The starting design was an 80-residue minibinder, modelled against a TonB C-terminal domain-containing protein from Novosphingobium (possibly just one domain of it).

Target sequence: MVCRPAGLGLTGTVRLAFRLDETGAPTHAQVVGPSGMAMLDRAALQALRRAAPFPAPPEDMRPGIEDFEVEIRFG

Starting binder: MSEKEKESLASFLLALFARMLMIIRELKRLGAEKIIISVTFKTKDGRRRYSVSVETKFEESEEEFLRKAREAIKELIKRL

Co-folded model of the target and the binder:
């Protein structure tokens, strides 16, 4: 069992899902696990889109890399 | 998985985590003190699901985040 840090004002989890096309552009980017704070969800999604383009996945790995989930836990 | 595929995957994952710094910067600006980034993906055969997680704190540098990401990726590759 892990104790949570006390006294933190900002806690939550955001889960994002996206795919990368062959150029490294994120497609179908969406929030699949909202944090409960719409501003944080929008900021996380916007930051993902602003980080584009991502590196193109290796050609020999492309079918297995197209579906990504990112979980961001903060507190 | 071949050694060439492992090297390609490791390179790609590290570059992906480097892009996650954009998200980390925004969350720190909004007041997050500790951030855990977990990236989950499947291999091309669709049978296996892998996850890499890296924790960073508000005071930690971006260089330290990337060093931790490199180590976490290295540990994942050993299990492949």

The binder's first helix laid F12, L16, R19 and I23 across a largely nonpolar target surface that included A47, L48, F54, P55 and F68. Its first strand ran alongside the target's E69 to G75, held by backbone hydrogen bonds. All structures and binding outcomes here were computed, not measured.

## Design 1

F12->Y + M20->L was predicted to be neutral. On the binder's helix, the more polar tyrosine kept the target's P55 to P58 loop but lost target L20, I65 and F68. The new leucine sat closer to target F54 than methionine had, so the swaps may have offset each other. The starting design remained the template, the best so far and the base for further swaps.

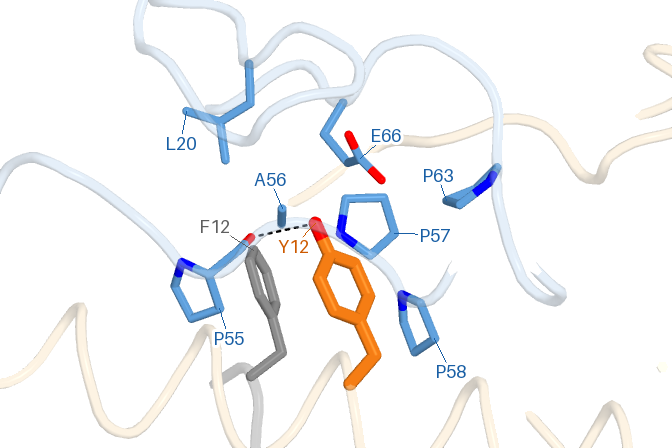
F12->Y near target L20 and P55 to P58, with the old side chain gray, the new one orange and target residues blue. In every panel, a dashed line is a polar contact in that particular model; the text follows the consensus of the predictions, so the two can differ.

## Design 2

E5->P + K42->G left predicted binding about the same. Proline removed a negative charge near target D60, while glycine removed a strand side chain that had only grazed the target.

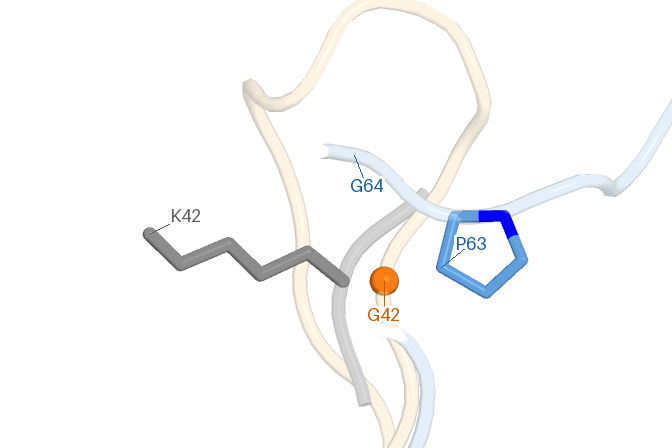
K42->G beside target P63 and G64.

## Design 3

A15->V was predicted to be harmless. Both helix residues rested against target P55. The binder shifted, bringing its L27 onto target I72 but losing backbone hydrogen bonds to target R73 and G75.

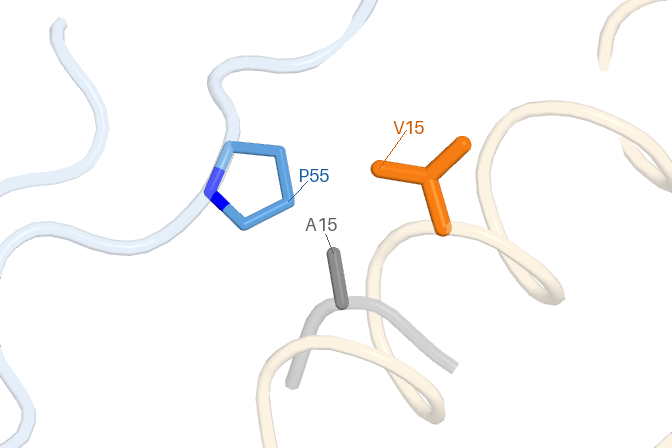
A15->V next to target P55.

## Design 4

For L16->I + R19->M, the prediction was neutral. Isoleucine kept the helix's contact with target F54. Methionine gave up arginine's hydrogen bonds to the backbone of target A51 and P53 but reached A47 and L48, perhaps compensating through nonpolar contact.

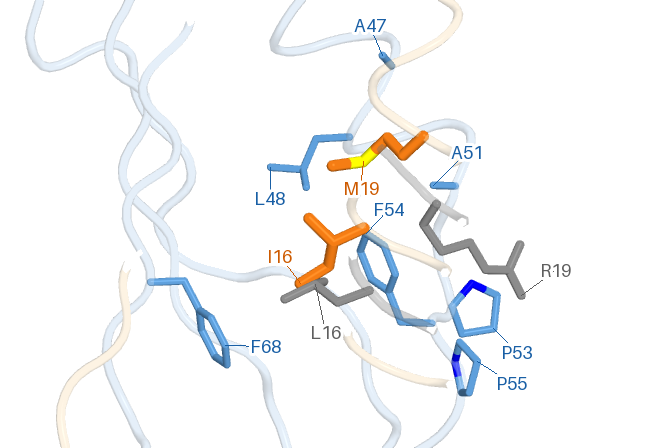
L16->I + R19->M among target A47, L48, A51, P53 and F54.

## Design 5

E33->I + K44->Y was expected to be neither a stronger nor a weaker binder. In a shifted pose, the strand's I33 met target R4 and R73, where glutamate had only brushed G75. Binder loop position 44 traded target P63 for D60.

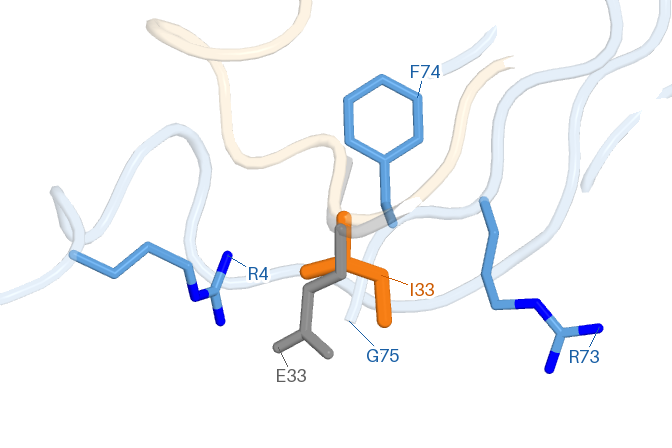
E33->I near target R4, R73 and G75, with the old binder overlaid on the new pose.

## Design 6

K34->Q + T40->K made little difference to predicted stability. Binder K40 formed a salt bridge with target E69, but the strand slipped: its backbone partners moved from target G75 to R73 at position 34, and from E69 to D67 at position 40.

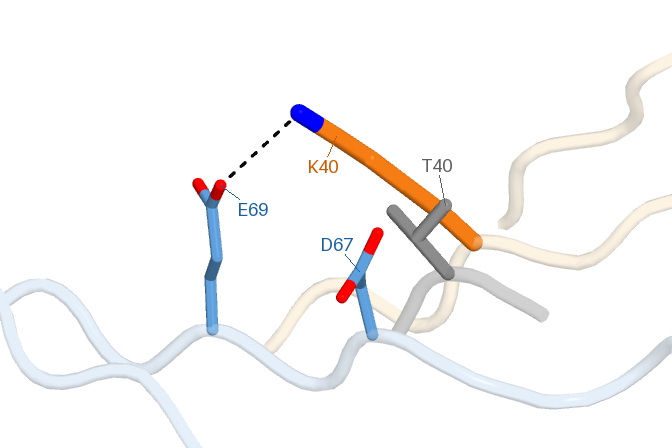
T40->K with target D67 and E69, the old binder superimposed on the new pose.

## Design 7

L27->I was predicted to be neutral. Leucine at this helix position had only skimmed target I72, whereas isoleucine nestled against I72 and F74. Despite the added contact, the template stayed the same.

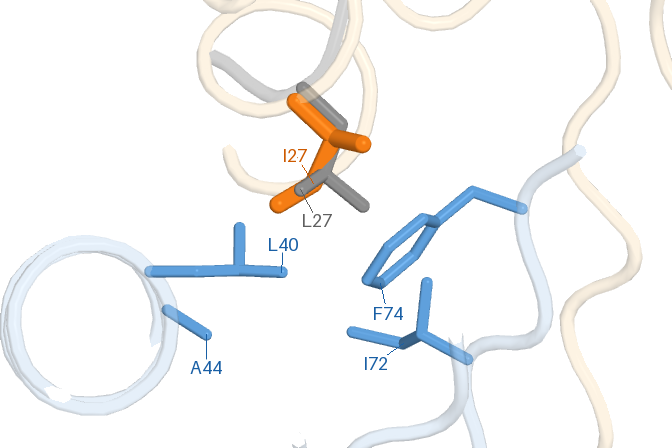
L27->I facing target L40, A44, I72 and F74.

## Design 8

I23->V + E26->D was predicted to stabilize the complex. The smaller valine kept target A47 and L48 but released I72. Aspartate lay against target A47 and made a salt bridge to R50 that glutamate had lacked.

The binder shifted, settling its L27 onto target A44 and I72 and its L30 onto A43, while losing backbone bonds to R73 and G75. Shorter side chains may have let the helix seat more closely, though neither swap was tested alone. Both entered the template.

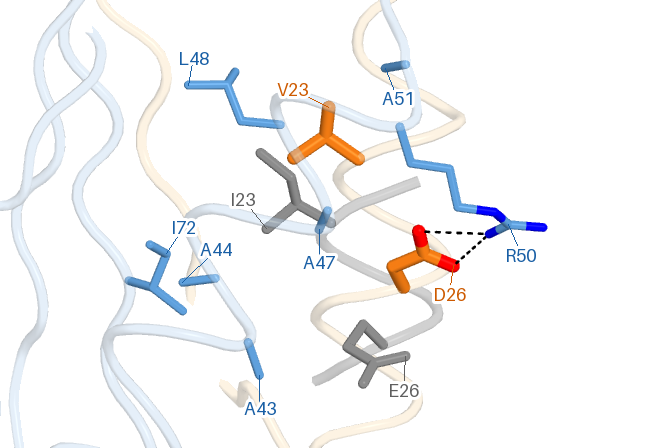
I23->V + E26->D by target A47, L48, R50 and I72.

## Design 9

With L16->F, the design was expected to be a stronger binder. In the template, leucine touched target F54, P55 and F68. Phenylalanine kept F54 and F68 and extended to target F18 and L20, suggesting that its larger ring filled this aromatic-lined pocket better. The swap was carried forward.

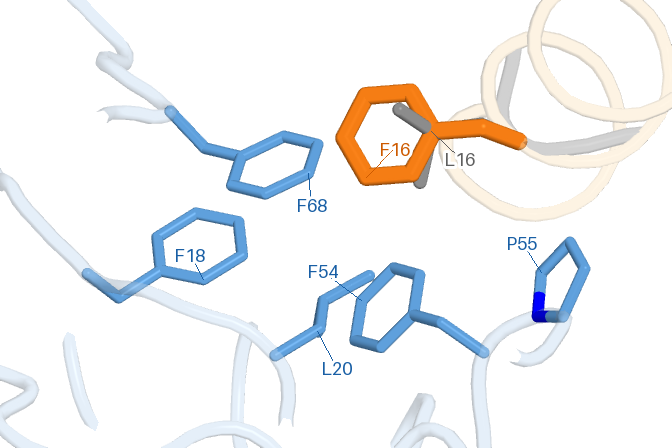
L16->F amid target F18, L20, F54 and F68.

## Design 10

E5->N was predicted to be neutral. Asparagine removed the helix's like charge near target D60, as proline had earlier, so that repulsion probably cost little.

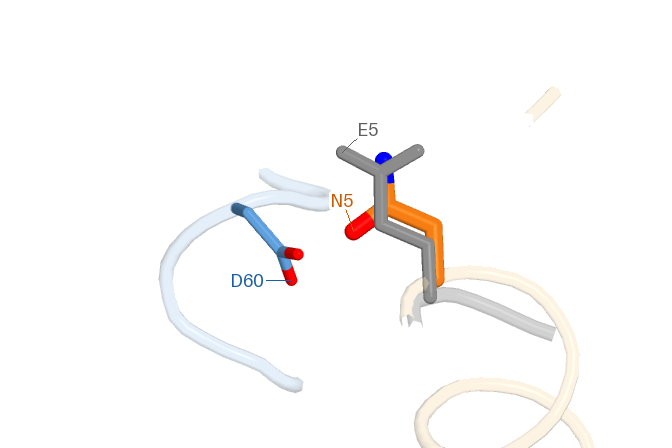
E5->N near target D60.

## Design 11

R19->L + V23->K was predicted to be strongly deleterious. Leucine still touched target F54 but could not replace arginine's hydrogen bonds to the A51 and P53 backbone. Lysine brought a positive charge against target A47, A51 and the already positive R50. Binder F16 also lost target L20 and F68.

Methionine had been tolerated at position 19, which casts suspicion on the lysine, but that was a different residue on an earlier template. Neither swap was isolated, and neither was kept.

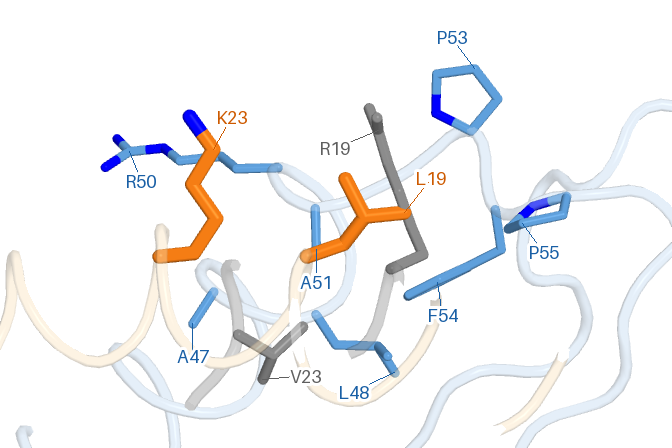
R19->L + V23->K opposite target A47, R50, A51 and F54.

## Design 12

F41->L + S51->V was predicted to be beneficial. On the first strand, phenylalanine had contacted target M61 and I65, while leucine met I65 and F68. Position 51, on the second strand, had no lasting target contact before or after. Binder R19 also gained a hydrogen bond to the backbone of target A52.

Leucine may have fitted better, or valine may have supported the binder's sheet, but their effects could not be separated. Both joined the template.

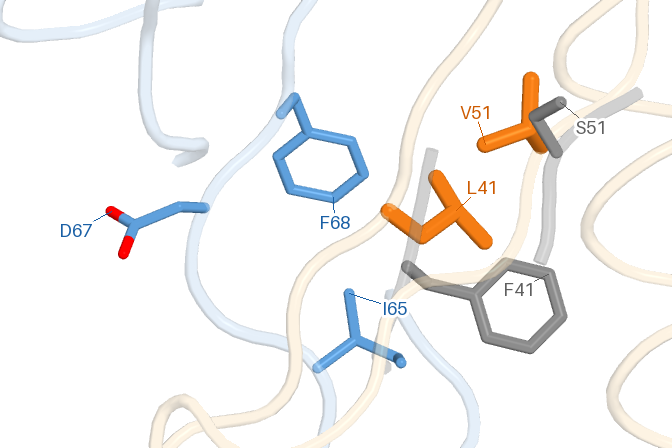
F41->L + S51->V with target I65, D67 and F68, the old binder overlaid on the new pose.

## Design 13

D26->L was predicted to be harmless. Leucine lost the salt bridge to target R50, kept A47 and added A43. Nonpolar contact with the target's helix apparently served about as well as the charge pair. The template retained aspartate.

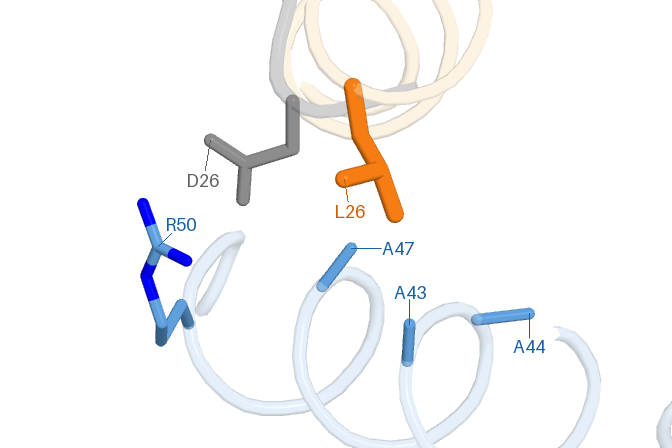
D26->L alongside target A43, A47 and R50.

## Design 14

K34->R brought no real change in predicted binding. Either residue touched target G75 and hydrogen-bonded to it through the backbone, a bond that needs no particular side chain.

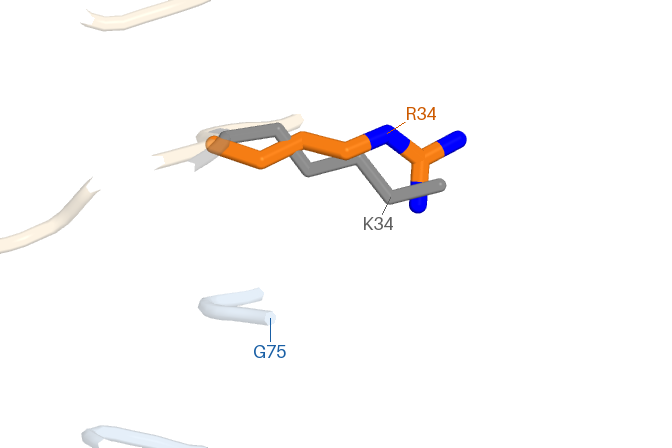
K34->R at target G75.

## Design 15

E7->A + K34->R was predicted to be neutral. Helix position 7 had no persistent target contact as either residue, and arginine preserved the bond to target G75. A salt bridge appeared between binder E59 and target R4, without evident benefit.

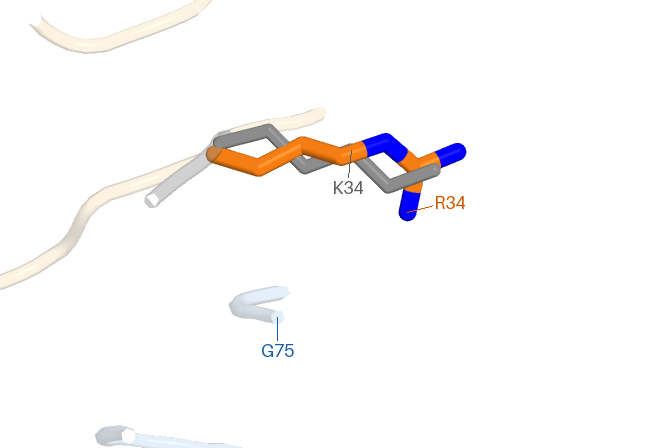
K34->R beside target G75.

## Design 16

K34->R + E62->D was expected to bind about as well as the template. The contact with target G75 persisted, and position 62, on the binder's second helix, did not engage the target either way. Neither swap was adopted.

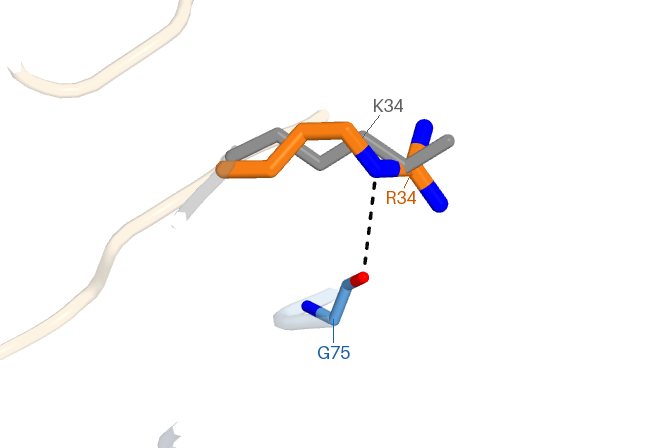
K34->R and target G75.

## What the predictions favor

Design 12 was the best overall, carrying L16->F + I23->V + E26->D + F41->L + S51->V. It was expected to be a much stronger binder than the starting design, and its interface was modelled with confidence.

Final binder: MSEKEKESLASFLLAFFARMLMVIRDLKRLGAEKIIISVTLKTKDGRRRYVVSVETKFEESEEEFLRKAREAIKELIKRL

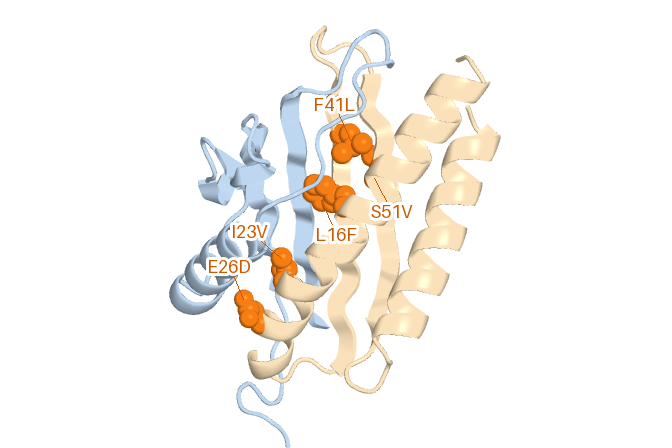
The final complex, with the target pale blue, the binder pale orange and the changed side chains as orange spheres.

The predictions favor a helix that covers the target's nonpolar face, beside a strand that pairs with its exposed strand edge. On the helix, the best arrangement had F12 against the target's proline-rich loop and a large aromatic at 16 among target F18, F54 and F68. It combined a small nonpolar residue at 23 with aspartate at 26, where leucine also served. Binder R19 hydrogen-bonded to the target backbone, although methionine was tolerated in an early pair of swaps.

On the strand, binder positions 34, 36, 38, 40 and 42 supplied backbone hydrogen bonds, and an aliphatic leucine at 41 faced target I65 and F68. Changing charges around the interface's edges, at binder positions 5, 33 or 44, offered little. The clearest thing to avoid was losing the hydrogen bonds at 19 while placing a long, positive side chain at 23, next to target R50.